# Mutational analysis of a minibinder against a Burkholderiaceae NUDIX hydrolase

The starting minibinder covered a surface of the target, a NUDIX hydrolase from Burkholderiaceae, made up of an acidic loop, the hydrophobic start of the following helix and an exposed strand edge. All structures and outcomes described here came from a structure prediction model and may not reflect real binding.

Target sequence: MRERATVLLVRRQSVLLVRERGGPWLLPGTTVEYDELTIVAAIRALHEDTGVAASAVAFLFEQVSAHHLHHVFRIAIPDDVHPRPSAGGRLHELLWVDASQLAQVSATPGTRAILHRAMGGVHESSRSSWNHDAAGPGAAAGIGRRWR

Starting binder sequence: MATEKEIKEFQEKLAKEIRKKKKTFGVDGETLERIFKGIEGGKVRINEDTGELKAKNPEDLPDFLARLNEIYKELK

Structure prediction before any mutation:
């Protein structure tokens, strides 16, 4: 099974999705190389895809999809930095998607599974059980119980 | 110009976070311990609750992680 570093870049209530021309929406990411730490691959993926450098990074969880083991990282960038598709890169388009609009976006099954899990269970959990979301996101990397 | 005490404290915090999650960096604990002995935190801080690594200046985090990965390559 191939290993992928997968990036959850959250700013306020929105997450960054990317796609190649003609492709579905997915979280930024790349294959982890032979001599590469997964956390380094996550930073590289963001930079190669968008030209921006992470200001914070945290490991969240592993997620299996049909073809990949995802090492999912929460990443933050400065508020005044705006990701754009890198010149000469494979990405065609970026999209900031608010958590309330995620159901309206046609994303890959693996990305949907990761996003569902990363939302901290608020959508799945009744209000009486939301305290079981023990692992909140980092304070600097995104706020709110909706993102882990 | 981090002091030796500051370096050891950073290494201990990072090691603590990795033990909590085991796969933060995609390597086993023995490899991680060897990497930690070779690295200085400098301008990178770690949130003890979340394991988040953070830098005030945008270039400091990638530089730190690049140095970490070079140590990893030397151990392989």

The first and third helices of the 76-residue binder lay against the target's Tyr34 to Ile43, and its second strand paired with the target's strand at Ser55 and Val57. Each variant carried one binder mutation and was compared with the running best, initially the starting design.

## The acidic loop and the strand edge

Mutating Asn69 to Arg, in the binder's third helix, was predicted to be severely damaging. The asparagine had hydrogen-bonded to the backbone of target Asp35 and Leu37 and rested against Val40, whereas the variant could not be placed reliably on the target. Although acidic residues lay nearby, the long, charged arginine probably fitted poorly where a compact amide had met the backbone.

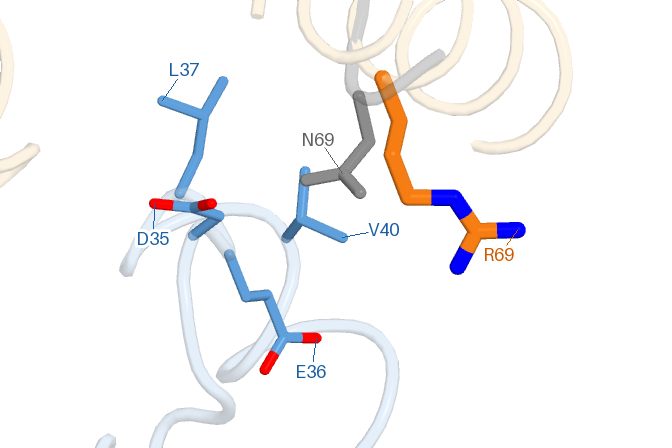
Asn69 to Arg beside target Asp35, Glu36, Leu37 and Val40, with the old side chain in gray, the new one in orange and target residues in blue. Each close-up shows one of several predicted models, with close polar atoms joined by dashes; the discussion ignores those that don't recur across predictions.

Leu53 to Asn, in the second strand, was also predicted to be highly damaging, and no dependable binding mode emerged. The leucine had formed a main-chain hydrogen bond with target Val57. Asparagine has the same backbone atoms, so a large hydrophobic side chain may have been needed to hold the strand in place.

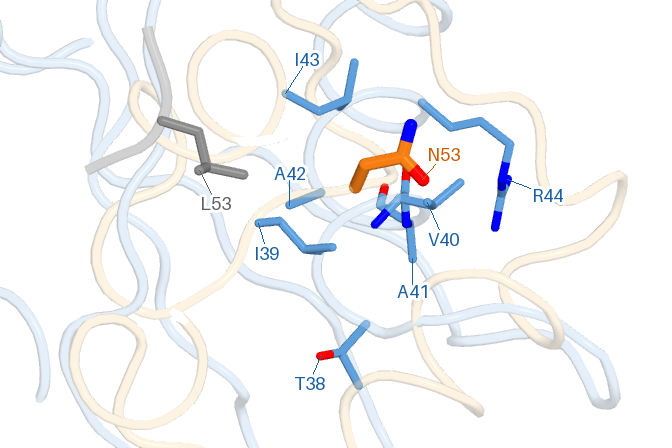
Leu53 to Asn, with the variant overlaid on the earlier pose near target Ile39, Val40 and Ile43.

## The first helix and the hydrophobic patch

Lys20 to Arg, in the first helix, was predicted to be tolerated, with no net change. Neither basic side chain touched the target consistently, although binder Lys23 stopped packing against target Glu62. The starting design remained the running best.

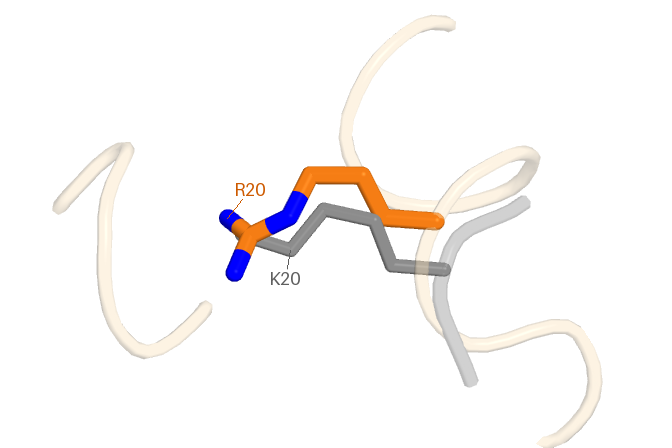
Lys20 to Arg, with no target residue close enough to be shown.

In the same helix, Glu17 to Tyr was predicted to be advantageous, and this variant became the running best. The glutamate had made no stable contact, while the tyrosine grazed target Phe59, against which binder Phe25 now also packed. A more aromatic environment for Phe59 may have outweighed the loss of packing between binder Lys23 and target Glu62, and between binder Lys76 and target Tyr34.

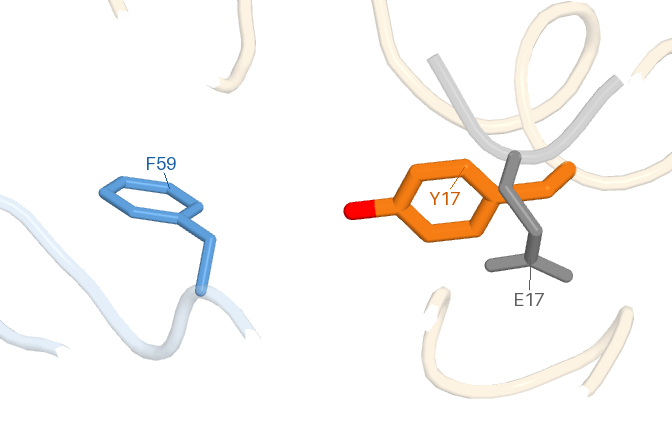
Glu17 to Tyr beside target Phe59.

The model predicted Leu61 to Ser, in the third helix, to be strongly damaging. The leucine had covered target Ala54, Ser55 and Ala56, but the serine variant had no well-defined position on the target. A small polar residue presumably could not supply the same nonpolar packing beside the paired strands.

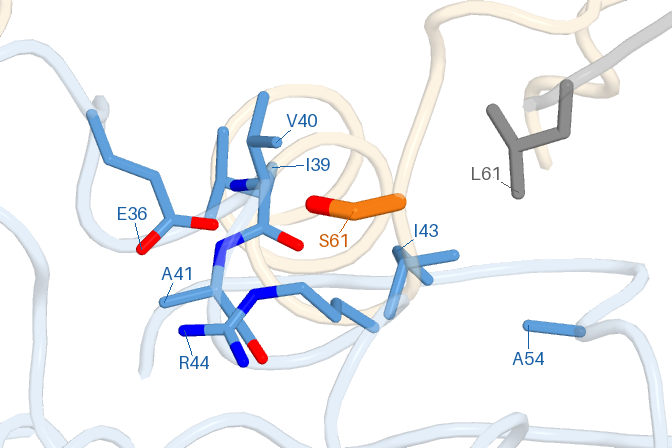
Leu61 to Ser, with the variant overlaid on the earlier pose near target Ile39, Val40, Ile43 and Ala54.

Thr24 to Val, in the first helix, was predicted to be tolerated but brought no gain. The threonine's glancing contact with target Phe59 disappeared, as did the salt bridge from binder Lys23 to target Glu62. Neither seemed essential, and the threonine was retained.

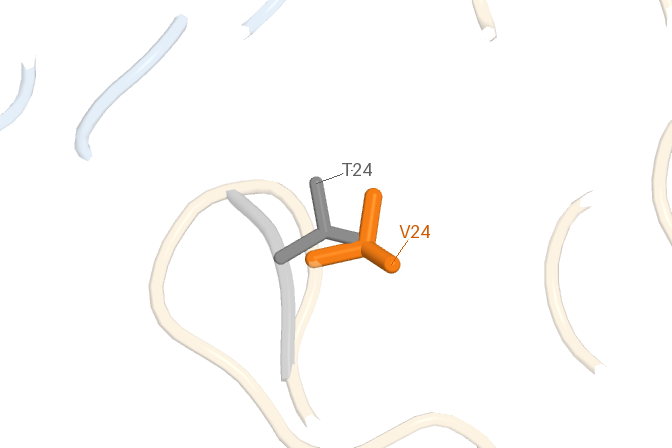
Thr24 to Val, with the earlier binder overlaid on the new pose and no target residue within range.

Lys20 to Arg was then tested in the Tyr17 background, where it was predicted to be advantageous and joined the running best. Again, neither side chain made a lasting contact with the target, so the contacts did not explain the gain. The differing outcomes suggested that a mutation's effect could depend on its neighbours, here a tyrosine about one helical turn away.

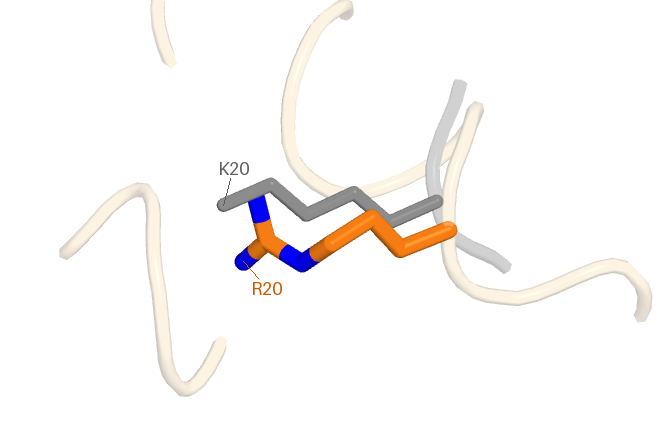
Lys20 to Arg in the Tyr17 background, with no target residue near enough to be drawn.

## The second strand and its adjoining loop

Leu53 to Tyr was predicted to be advantageous and was carried forward. The tyrosine kept the main-chain hydrogen bond to target Val57 and added packing against Ala134, in the target's C-terminal region. The binder also shifted: its Lys23 met target Phe59, and its Thr24 gained packing and a main-chain hydrogen bond with target Ile39. Some hydrogen bonding to target Thr38 and Tyr34 was lost. Taken with the asparagine variant, this suggested that position 53 favored hydrophobic bulk, with a ring reaching further than leucine.

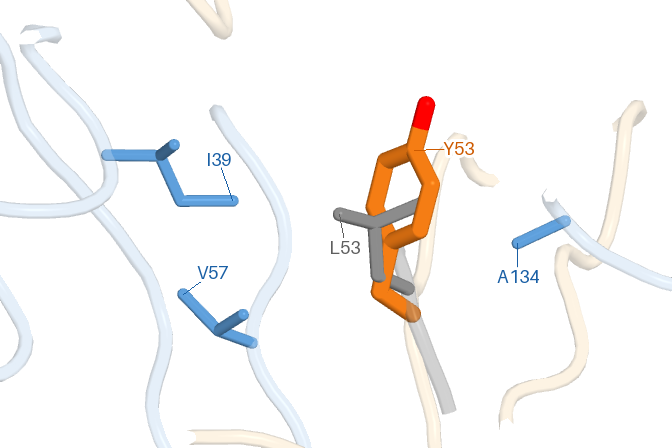
Leu53 to Tyr, with the earlier binder overlaid on the new pose beside target Ile39, Val57 and Ala134.

In the loop after this strand, Asn57 to Asp was predicted to be tolerated, leaving the running best unchanged. Neither residue engaged the target steadily, which probably explained why the added charge mattered little.

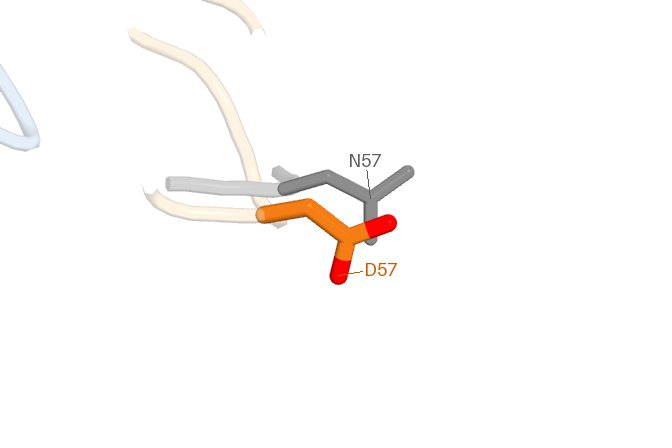
Asn57 to Asp, with no target residue close enough to be shown.

The prediction for the adjacent Lys56 to Asp was likewise neutral, and the mutation was not kept. This position had no persistent target contact before or after, so even a charge reversal appeared to be accommodated.

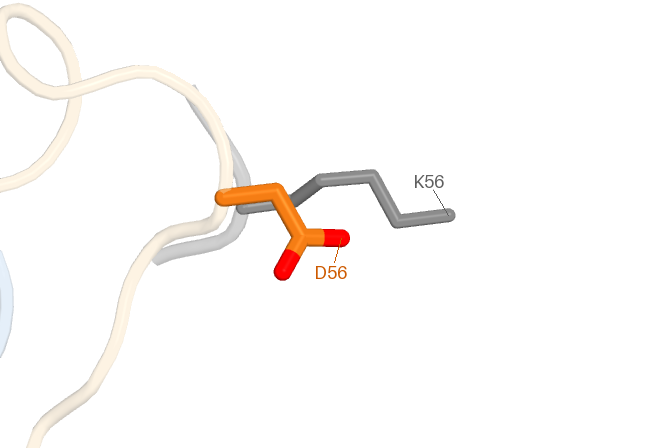
Lys56 to Asp, with no target residue within range.

## The target's C-terminal region and the third helix

Asp49 to Lys, in the loop between the binder's strands, was predicted to be severely damaging. The aspartate had hydrogen-bonded to target Ser128 and packed against Ser128 and Trp130, while the lysine kept none of these contacts. The binder moved and lost packing against target Glu36, Leu37 and Ile39, despite a new salt bridge from its Lys76 to target Asp35. A short hydrogen-bond acceptor seemed to anchor this loop in a way that a long cation could not.

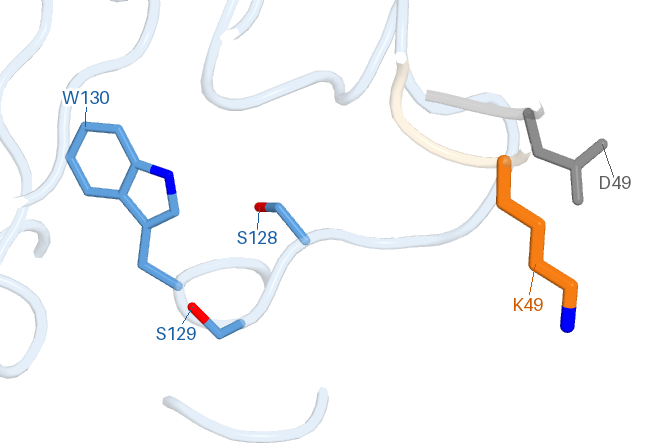
Asp49 to Lys beside target Ser128, Ser129 and Trp130.

Asn69 to Gln was predicted to be tolerated, without improving on the running best. Glutamine preserved the hydrogen bonds to the backbone of target Asp35 and Leu37 and the packing on Leu37 and Val40, and it also touched Glu36. Binder Lys76 traded packing on target Tyr34 for a salt bridge with Asp35. Given the earlier arginine result, the neutral amide appeared to matter more than its exact length.

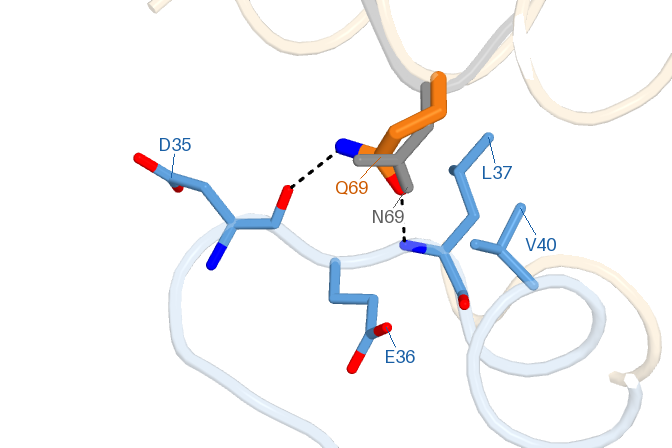
Asn69 to Gln beside target Asp35, Glu36, Leu37 and Val40.

Shortening the neighbouring Leu68 to Ala made no appreciable difference to the prediction, and the leucine stayed. Both residues only brushed target Leu37, so this leucine probably contributed little to the interface.

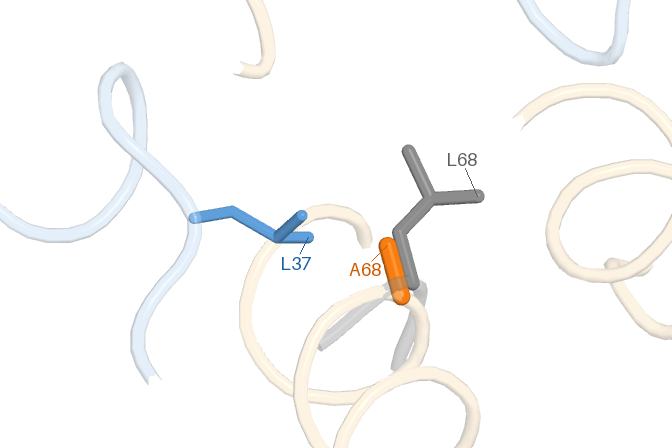
Leu68 to Ala beside target Leu37.

A strongly damaging effect was predicted for Ile39 to Lys, in the binder loop after the second helix. The isoleucine had packed against target Ala135, but the lysine found no stable partner. As the pose changed, binder Thr24 lost its contacts with target Ile39 and Phe59, while binder Leu68 gained packing on target Leu37 and binder Lys76 a salt bridge with target Asp35. Replacing a nonpolar contact with a charge may have unseated the binder more widely.

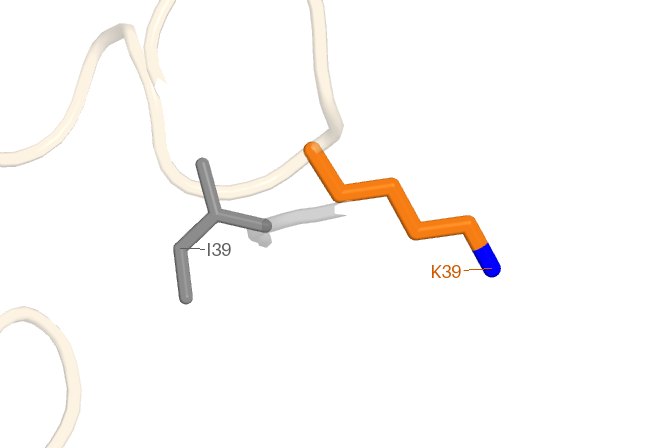
Binder Ile39 to Lys, with the earlier binder overlaid on the new pose and no target residue near enough to be drawn.

Glu48 to Asp, between the strands, was predicted to be tolerated and was not adopted. The shorter side chain no longer packed against target Trp130 but kept its hydrogen bond and packing with His132, suggesting that either carboxylate could serve.

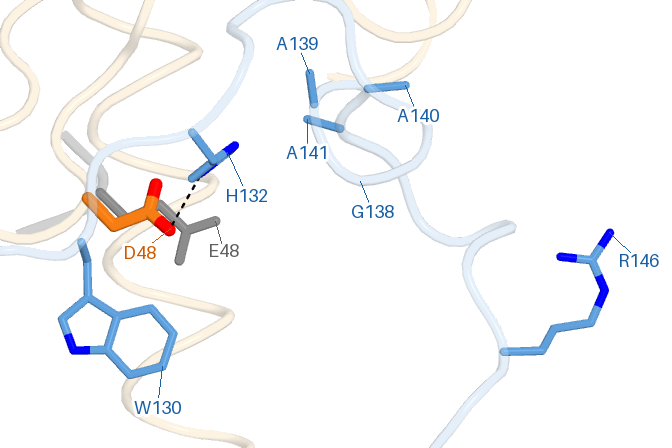
Glu48 to Asp near target Trp130, His132 and Arg146.

## The middle of the first helix

For Lys13 to Ile the predicted effect was neutral, so the lysine was retained. Its packing against target Trp130 was lost, while binder Phe10 and Pro62 gained contacts with target Trp147 and Ile43, respectively. These changes may have offset one another.

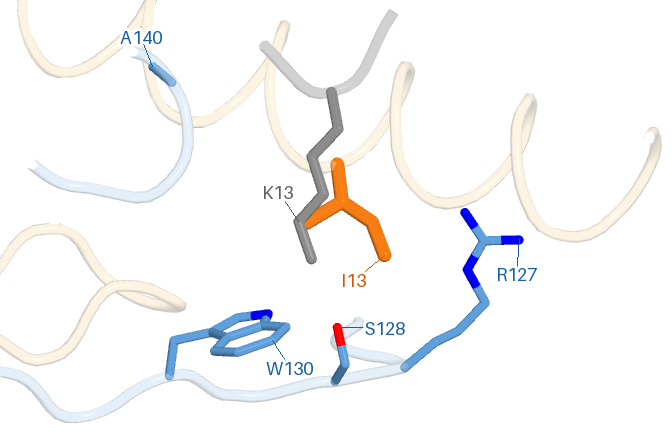
Lys13 to Ile near target Arg127, Ser128 and Trp130.

Tyr17 to Leu was predicted to be tolerated and did not displace the running best. By this stage the tyrosine only skimmed target His132, and the leucine made no regular contact. An aromatic ring therefore seemed unnecessary here in this background.

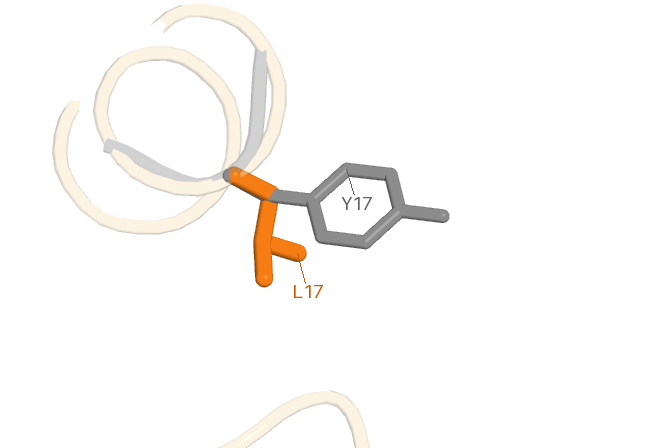
Tyr17 to Leu, with the earlier binder overlaid on the new pose and no target residue within range.

## The overall complex

The best design combined Glu17 to Tyr, Lys20 to Arg and Leu53 to Tyr. It was predicted to be far better than the starting design, with a confidently modelled interface.

Final binder sequence: MATEKEIKEFQEKLAKYIRRKKKTFGVDGETLERIFKGIEGGKVRINEDTGEYKAKNPEDLPDFLARLNEIYKELK

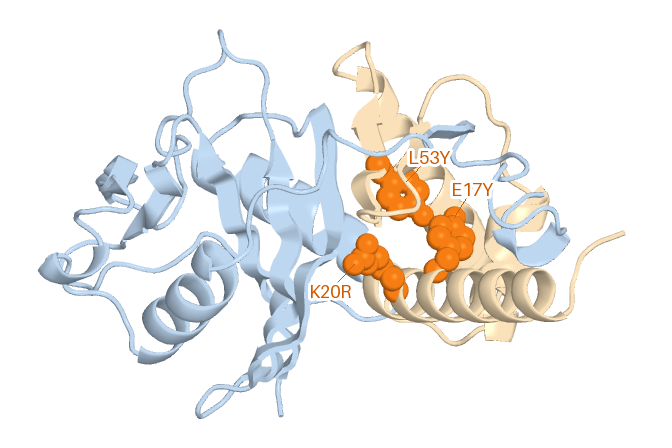
The final complex, with the target in pale blue, the binder in pale orange and the side chains that differ from the start as orange spheres.

The predictions favored a binder that paired with two target segments through its backbone: binder residues 53 and 55 with target Val57 and Ser55, and binder residues 44 and 46 with target Ala134 and His132. They also favored hydrophobic bulk at binder positions 53 and 61, with tyrosine the best residue tried at 53, and a nonpolar residue at 39 facing target Ala135. Binder Phe25 and Leu65 covered the target's hydrophobic helix, but were not varied.

The favored polar contacts were a neutral amide at binder position 69 for the backbone of target Asp35 and Leu37, aspartate at 49 for target Ser128, and either acidic residue at 48 for target His132. Tyr17 and Arg20 helped in the predictions despite little direct contact, while binder positions 13, 24, 56, 57 and 68 accepted the mutations tried. The changes to avoid, according to the model, were small polar residues at binder positions 53 and 61 and long, positively charged residues at 39, 49 and 69.